Biochemist: The target is 8-oxo-dGTP diphosphatase from Planctomycetia: MPNRHEPSPPVHFPPGSPNPRGRRGVVAIILRENHFLVIRRSQFVSAPGLLCFAGGGIEAGESESEALVREMREELALEVLPGERVWQSVTAWGTQLAWWTAEIPAESTPVPNPAEVEEVLWLPASELRIRAGMLPSMPQFLDAWSAGHLKLPISPH

The starting antibody Fv, numbered sequentially along each chain, is: VH: EVHLVESGGALVKPGGSLKLSCAASGFNIGDYPTSWVRQTPDKRLEWVATISNGIGYKYYPDSVKGQFTISRDNAKNTLYLQMSSLKSEDTAMYYCSISYSDDESYWGQGTSVTVSS VL: DVLMTQTPLSLPVSLGDQASISCKSSQSVTGRSWNNDLEWYLQKPGQSPKLLVYKISNRASGVPDRFSGSGSGTDFTLKISRVEAEDLGTYYCFQPLEESGAFGGGTKLEIK

Predicted starting complex, target first:
Amino acid sequence: MPNRHEPSPPVHFPPGSPNPRGRRGVVAIILRENHFLVIRRSQFVSAPGLLCFAGGGIEAGESESEALVREMREELALEVLPGERVWQSVTAWGTQLAWWTAEIPAESTPVPNPAEVEEVLWLPASELRIRAGMLPSMPQFLDAWSAGHLKLPISPH
Amino acid sequence: EVHLVESGGALVKPGGSLKLSCAASGFNIGDYPTSWVRQTPDKRLEWVATISNGIGYKYYPDSVKGQFTISRDNAKNTLYLQMSSLKSEDTAMYYCSISYSDDESYWGQGTSVTVSS
Amino acid sequence: DVLMTQTPLSLPVSLGDQASISCKSSQSVTGRSWNNDLEWYLQKPGQSPKLLVYKISNRASGVPDRFSGSGSGTDFTLKISRVEAEDLGTYYCFQPLEESGAFGGGTKLEIK
Repeated sequence: MPNRHEPSPPVHFPPGSPNPRGRRGVVAIILRENHFLVIRRSQFVSAPGLLCFAGGGIEAGESESEALVREMREELALEVLPGERVWQSVTAWGTQLAWWTAEIPAESTPVPNPAEVEEVLWLPASELRIRAGMLPSMPQFLDAWSAGHLKLPISPH
Repeated sequence: EVHLVESGGALVKPGGSLKLSCAASGFNIGDYPTSWVRQTPDKRLEWVATISNGIGYKYYPDSVKGQFTISRDNAKNTLYLQMSSLKSEDTAMYYCSISYSDDESYWGQGTSVTVSS
Repeated sequence: DVLMTQTPLSLPVSLGDQASISCKSSQSVTGRSWNNDLEWYLQKPGQSPKLLVYKISNRASGVPDRFSGSGSGTDFTLKISRVEAEDLGTYYCFQPLEESGAFGGGTKLEIK
């Protein structure tokens, strides 16, 4: 049998990839009724007022899924169930970001921590593609998803 | 040993274009985020572009967005800065730089760009 | 874009003096844990900048212990406990952010 597969494999960094500032983070992909959970960053953090997915840094001794759960509690008062690591990206200065799907209990309502999150929005992919004021990681994510480098339970189109 | 050498700086007229190069040795340029930083005649430093390792996402400050394009050629181990619509404010020494580890940063010697009538 | 305000612009000293340089960011670096970084560079005449301090307070390889960095939030300081002739030049702070980066305007350390 030929082992050709149709989609490109997910983008990831090879083991031992350089990480010059030694920083790693997680990003939460949360879907409800074909809408993504999006945050507006507070005025007390970098890139204030820009839209992104919720997430944060991985602490010493913490797994990616543990960091995901902790950050969702801290930023949004959400108890998430981690899904899968579906993508990996890098920031301007080499921070490695792991992108994870996550589920929230039915009827959960995010509660923004105003120190980090100004507001929560539920936005469809079509709005994310045209909206101004997004962190650069957001159009990067959308492009990777459209190109088949990551898979979600909804169509990128 | 990690080494960076910039080239391609020149005297150009306003509205002109120029492409700078940064030849890297001692490491693979595609494995690290690499940047261009300029120093204007008043000695101010300004970050002007970064290309990330791996896929190569590109980042610019608003001041040069749409005017400068960073790129790299991994086979030649070379970083580039394409500059267009040059203005007198773009007159500077242009450095390439890399954060090789959290406590090691390397810069080239710079290449001089002058934009003048 | 973030603004980094560095003071003073010029710092005349006698050799052996303590020197203190301030850098203030227009945005907090403590909001998210991965953005709490600040670097200090020294540029000696005729040279490219060299890293002195990373992650606010850690000295880079080969940097003497008379250099110390500190700060949090928006306010950061570089101190030199006893200035030596080799320390003369221009100091810059730099804040690497998630999608950008900003240098301070520089402080020229020079002899009175």

Structural biologist: Structures and outcomes alike are computed rather than measured, with each effect drawn from a comparison of predicted interfaces.

Biochemist: The first trial makes light G31->N, P96->K and E98->D. What happens?

Structural biologist: G31 grazes target V45 and E116. In CDR-L3, P96 rests against target R21 and W93, while E98 salt-bridges target R41 and shares a backbone hydrogen bond with A92. The trio is predicted to improve binding and becomes the parent sequence, the running best. N31 finds no stable partner, K96 keeps W93 but nears the positive R21, and D98 retains only the backbone bond. Heavy D102 gains a salt bridge to R21 as light E39 loses one, so the contacts leave the gain unexplained.

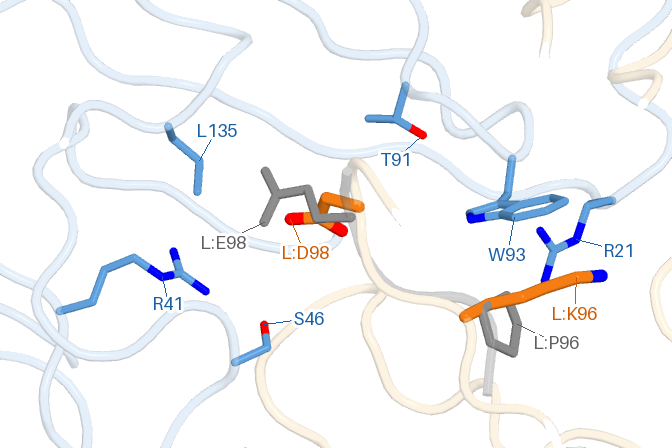
Light E98->D and P96->K near target R21, R41 and W93, with old side chains gray, new ones orange and target residues blue. Throughout, dashed lines are the polar contacts of just the one model drawn; some don't hold up in repeat predictions, and the text doesn't count them.

Biochemist: What about heavy N53->G and I55->E with light N35->T?

Structural biologist: In CDR-H2, N53 skims target P18, V90 and G94; I55 and light N35 have no lasting contacts. Predicted binding is weaker. T35 hydrogen-bonds to target T95, G53 only brushes V90, and E55 stays unengaged. Heavy D102 loses its salt bridge to R21, which may outweigh the new bond.

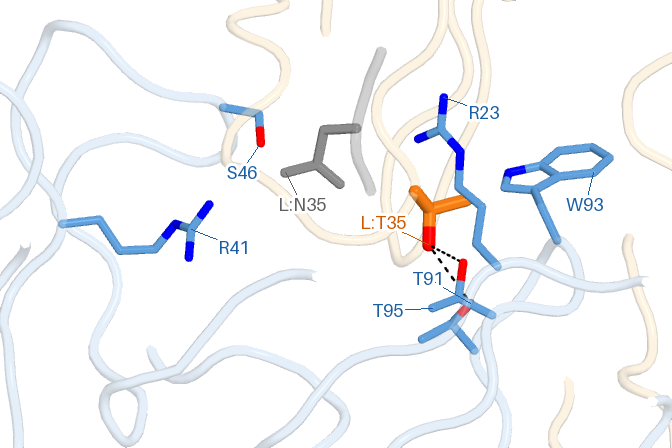
Light N35->T with target R23, W93 and T95.

Biochemist: And heavy Y57->F and S99->L with light S33->D?

Structural biologist: Y57 leans on target Q140, S99 in CDR-H3 hardly reaches W93, and S33 has no regular partner. The predicted effect is positive, so all three enter the parent sequence. Lacking the hydroxyl, F57 lies across target W87, S89, V90 and Q140. L99 meets R21 and W93, while D33 remains free. Better nonpolar packing probably helps, though no substitution is tested alone.

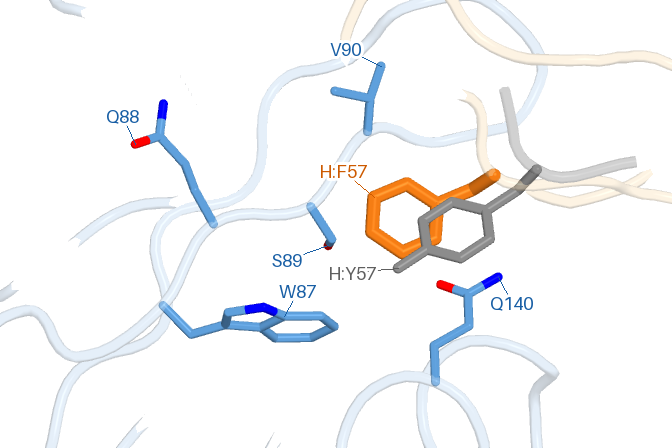
Heavy Y57->F with target W87, S89, V90 and Q140.

Biochemist: How does heavy Y32->V fare with light L97->V?

Structural biologist: Y32 in CDR-H1 sits against target P20, and L97 makes a backbone hydrogen bond to W93. The pair is expected to hurt badly. The antibody shifts, V32 meets target F13, and V97 loses the bond. Heavy D31, P33 and L99 also lose contacts, suggesting that the old residues help seat the loops.

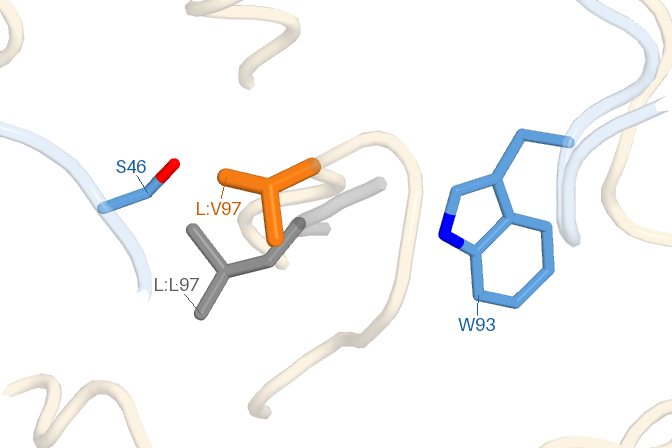
Light L97->V with target S46 and W93.

Biochemist: Suppose we take heavy S35->R and F57->W with light N31->S.

Structural biologist: S35 lies just within reach of target W93, F57 covers the W87 to V90 strand and Q140, and N31 now touches V45. Predicted binding is far weaker. No reliable arrangement emerges, so the new contacts are unknown. Crowding by arginine or tryptophan is only a guess.

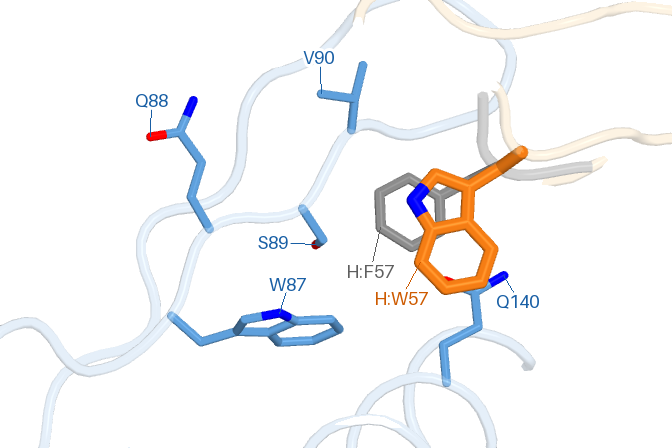
Heavy F57->W with target W87, S89, V90 and Q140.

Biochemist: What of heavy Y32->W and Y100->F with light T30->V?

Structural biologist: Y32 contacts target P20, Y100 grazes it, and T30 hydrogen-bonds to the F44 backbone. The predicted effect is strongly negative. The complex rearranges: W32 meets target P14 and S17, F100 meets P20 and W93, and V30 touches F44 and V45 without the bond. Heavy D31, P33 and L99 again lose contacts, which the new packing apparently cannot replace.

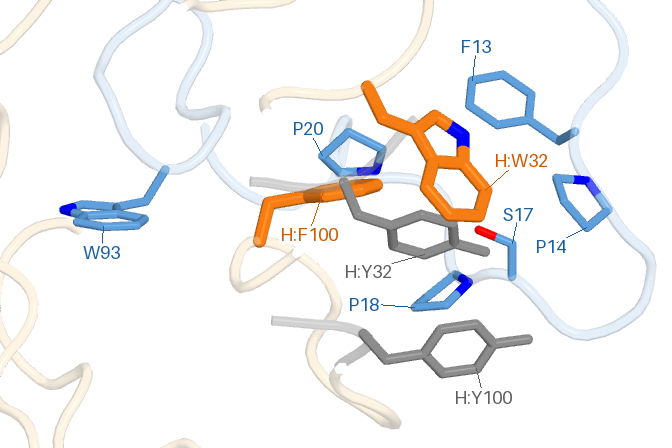
Heavy Y32->W and Y100->F with target P14, S17, P20 and W93.

Biochemist: How about heavy F57->H with light S28->T and S100->D?

Structural biologist: F57 spans the strand and Q140, S28 skims target Q43 to V45, and S100 bonds to W93 through its backbone. These are predicted to impair binding. T28 remains peripheral and D100 keeps the bond, but H57 loses V90. A more polar ring may suit that patch less well.

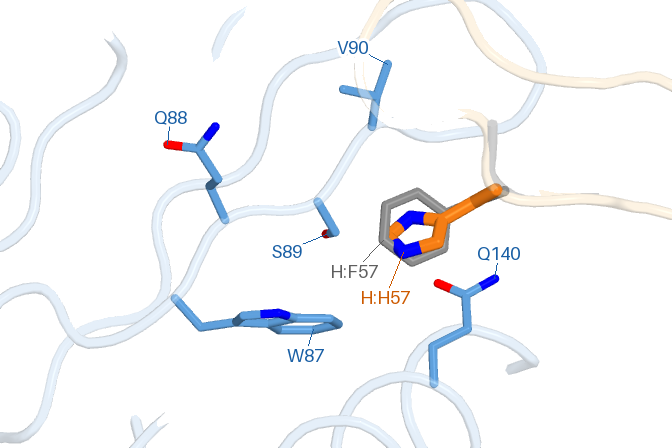
Heavy F57->H with target W87, S89, V90 and Q140.

Biochemist: Next is heavy F57->Y with light D37->F and S100->F.

Structural biologist: F57 and S100 start as just described, while D37 in CDR-L1 salt-bridges target R21 and R23. Predicted binding is much weaker. In a shifted complex, Y57 keeps only W87 and Q140, F100 retains the backbone bond, and F37 merely rests against R23. Removing the acid beside these arginines is a likely cost.

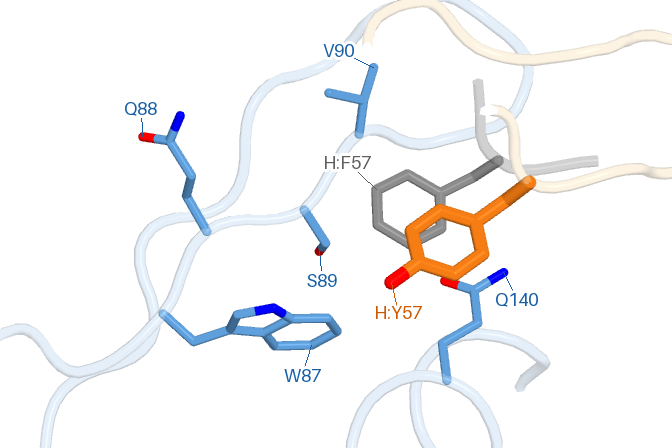
Heavy F57->Y with target W87, S89, V90 and Q140.

Biochemist: What follows from heavy F57->L and L99->F with light D37->E?

Structural biologist: F57 lies along the strand, L99 touches target R21 and W93, and D37 pairs with R21 and R23. The set is expected to hurt. The antibody moves, L57 loses W87 and V90, and both F99 and E37 lose R21. With charge and hydrophobicity conserved, shape seems to matter too.

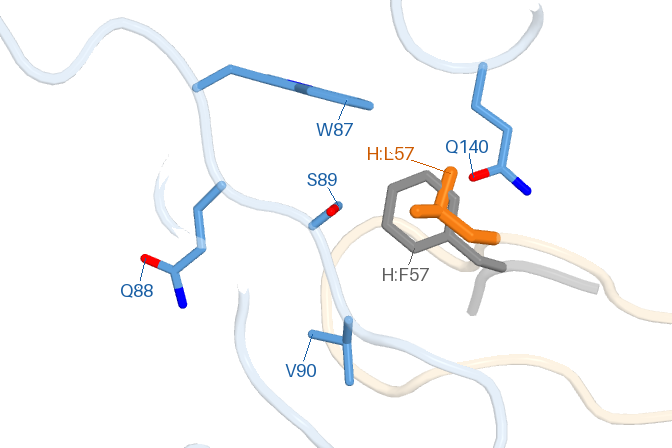
Heavy F57->L with target W87, S89, V90 and Q140.

Biochemist: And light D37->K with E99->Q?

Structural biologist: D37 holds those arginines, while E99 touches target P136 and hydrogen-bonds to the S137 backbone. The pair is predicted to impair binding severely. Q99 keeps both contacts and adds L135, but K37 puts positive charge beside R23. The complex shifts and heavy D102 loses its R21 salt bridge, making charge reversal the likelier cause.

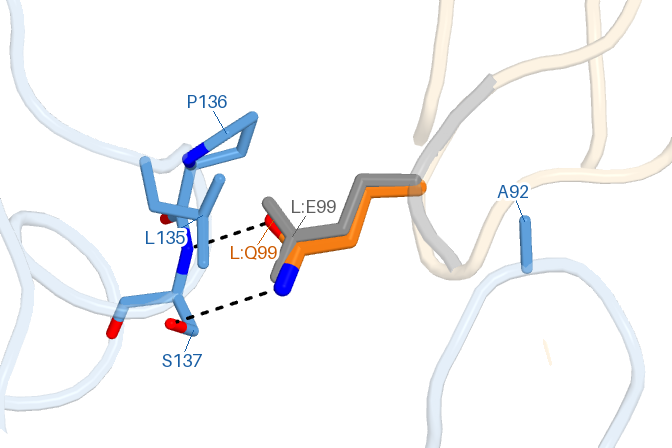
Light E99->Q with target L135, P136 and S137.

Biochemist: What do heavy D31->Y and F57->N do?

Structural biologist: D31 rests on target P18, and F57 on the strand and Q140. The predicted effect is sharply negative. Y31 keeps P18 and adds F13, while N57 hydrogen-bonds to Q140 and the V90 backbone. Those bonds seem a poor trade for the ring's broad packing, though Y31 may contribute.

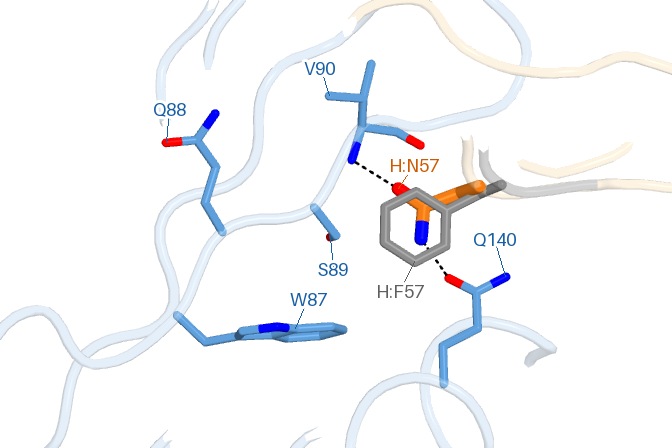
Heavy F57->N with target W87, S89, V90 and Q140.

Biochemist: Consider heavy I55->L with light E99->I.

Structural biologist: I55 has no consistent partner, and E99 engages target P136 and S137. Predicted binding is considerably weaker. L55 brushes W87, while I99 touches A47 and P136 but lacks the hydrogen bond. The antibody shifts and CDR-H1 loses contacts with P18, P20 and W93, which may account for the decline.

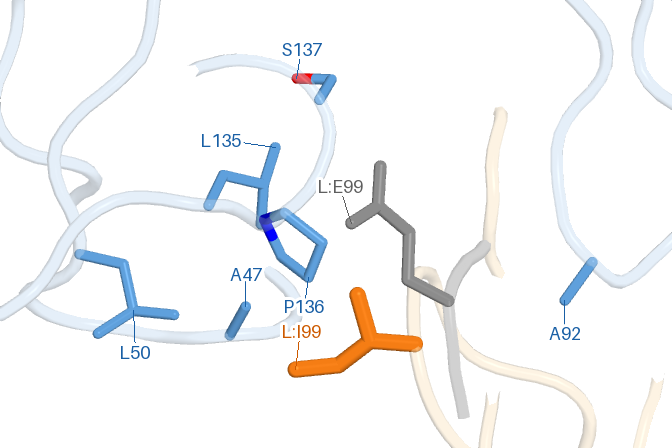
Light E99->I with target A47, P136 and S137.

Biochemist: What about light V29->L, F94->M and S100->Y?

Structural biologist: V29 stays clear of the target, F94 lies against W93, and S100 makes its backbone bond to W93. Predicted binding is essentially unchanged, and the parent sequence stays. Each replacement behaves like its predecessor. Methionine apparently supplies enough nonpolar surface, and the backbone bond accommodates tyrosine.

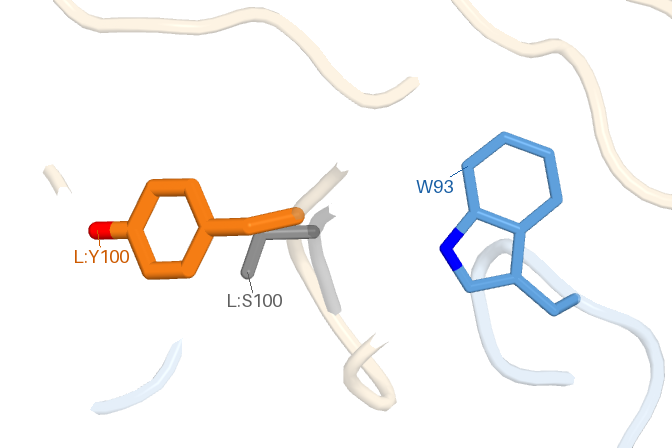
Light S100->Y with target W93.

Biochemist: And heavy L99->K with light D98->N and E99->D?

Structural biologist: L99 contacts target R21 and W93, D98 touches T91 and bonds to the A92 backbone, and E99 engages P136 and S137. The combination is expected to hurt greatly. In a displaced complex, K99 only grazes target N19, N98 loses its bond, and D99 bonds to A92 instead of S137. Lysine plausibly fits poorly beside R21, but the light substitutions could matter too.

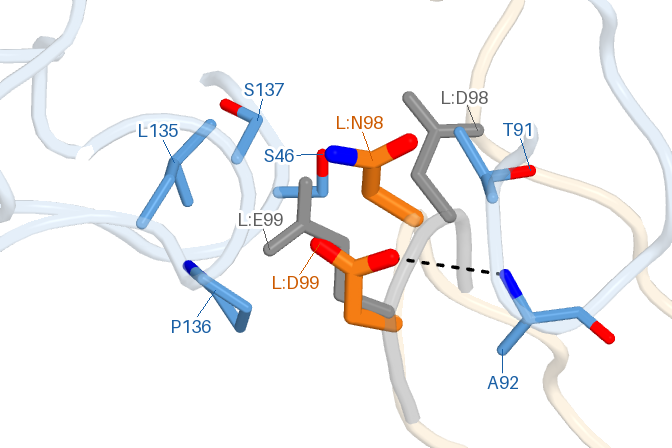
Light E99->D and D98->N with target T91, A92, P136 and S137.

Biochemist: How do heavy F57->E and Y59->W do with light L97->I?

Structural biologist: F57 covers the strand, Y59 hydrogen-bonds to the target V90 backbone and touches T91, A92 and P136, and L97 bonds to W93. The predicted effect is heavily negative. The antibody shifts, E57 holds only Q140, and W59 keeps only A92 and P136. I97 preserves its bond and adds S46, so the loosened hold of CDR-H2 is the likelier explanation.

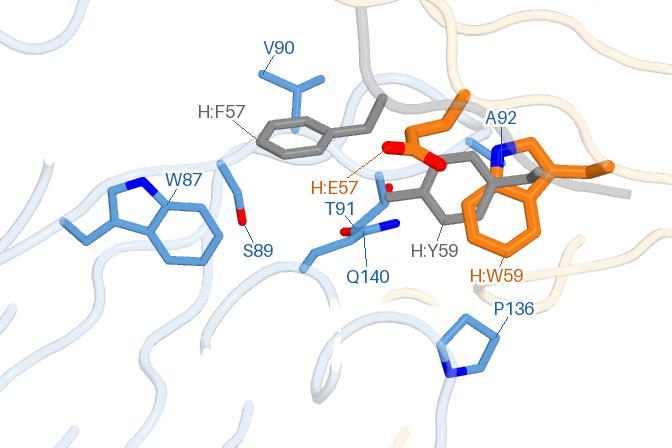
Heavy Y59->W and F57->E with target V90, A92, P136 and Q140.

Biochemist: What happens with light T30->K and W34->E?

Structural biologist: In CDR-L1, T30 hydrogen-bonds to the target F44 backbone, and W34 lies against G56 and G57. Predicted binding is stronger, and both join the parent sequence. K30 forms a backbone-to-backbone bond with S46, and light S28 gains packing and a hydrogen bond at V45. A better-seated loop may be responsible, since E34's position near the like-charged target E116 offers no obvious benefit.

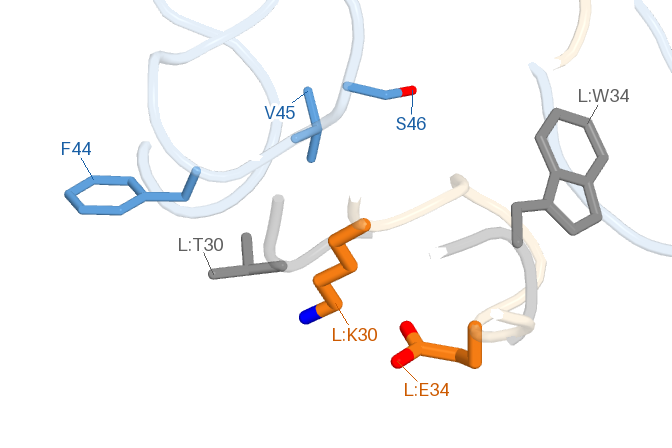
Light T30->K and W34->E with target F44, V45 and S46, the old binder overlaid on the new pose.

Biochemist: Which design is best overall?

Structural biologist: That one, with a confidently modelled interface and predicted binding far stronger than at the start. It carries heavy Y57->F and S99->L, and light T30->K, G31->N, S33->D, W34->E, P96->K and E98->D: VH: EVHLVESGGALVKPGGSLKLSCAASGFNIGDYPTSWVRQTPDKRLEWVATISNGIGFKYYPDSVKGQFTISRDNAKNTLYLQMSSLKSEDTAMYYCSILYSDDESYWGQGTSVTVSS VL: DVLMTQTPLSLPVSLGDQASISCKSSQSVKNRDENNDLEWYLQKPGQSPKLLVYKISNRASGVPDRFSGSGSGTDFTLKISRVEAEDLGTYYCFQKLDESGAFGGGTKLEIK

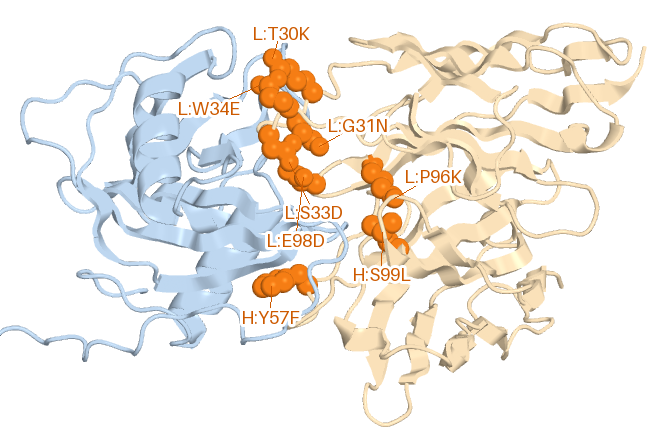
The whole final complex, with the target pale blue, the binder pale orange and side chains that differ from the start as orange spheres.

Biochemist: So what does this target want from a binder?

Structural biologist: The predictions favor largely nonpolar surroundings for target W93, supplied by heavy P33, W47 and L99 and light F94, with backbone bonds from light L97 and S100. Along the target strand from W87 through V90 and on to A92, they favor phenylalanine at heavy 57 and the hydrogen-bonding tyrosine at heavy 59. Target R21 and R23 suit acids, namely light D37 and heavy D102. At the edges, heavy D31 and Y32 cover target P18 and P20, light E99 meets P136, and light S28 and K30 bond to the backbone from F44 to S46.

Substitutions always come in groups, so individual blame is uncertain. Still, the predictions argue against removing or reversing the charge at light 37, putting lysine at heavy 99, or replacing heavy F57, heavy Y32 or light E99. New contacts seldom compensate when the antibody shifts and CDR-H1 loses its hold.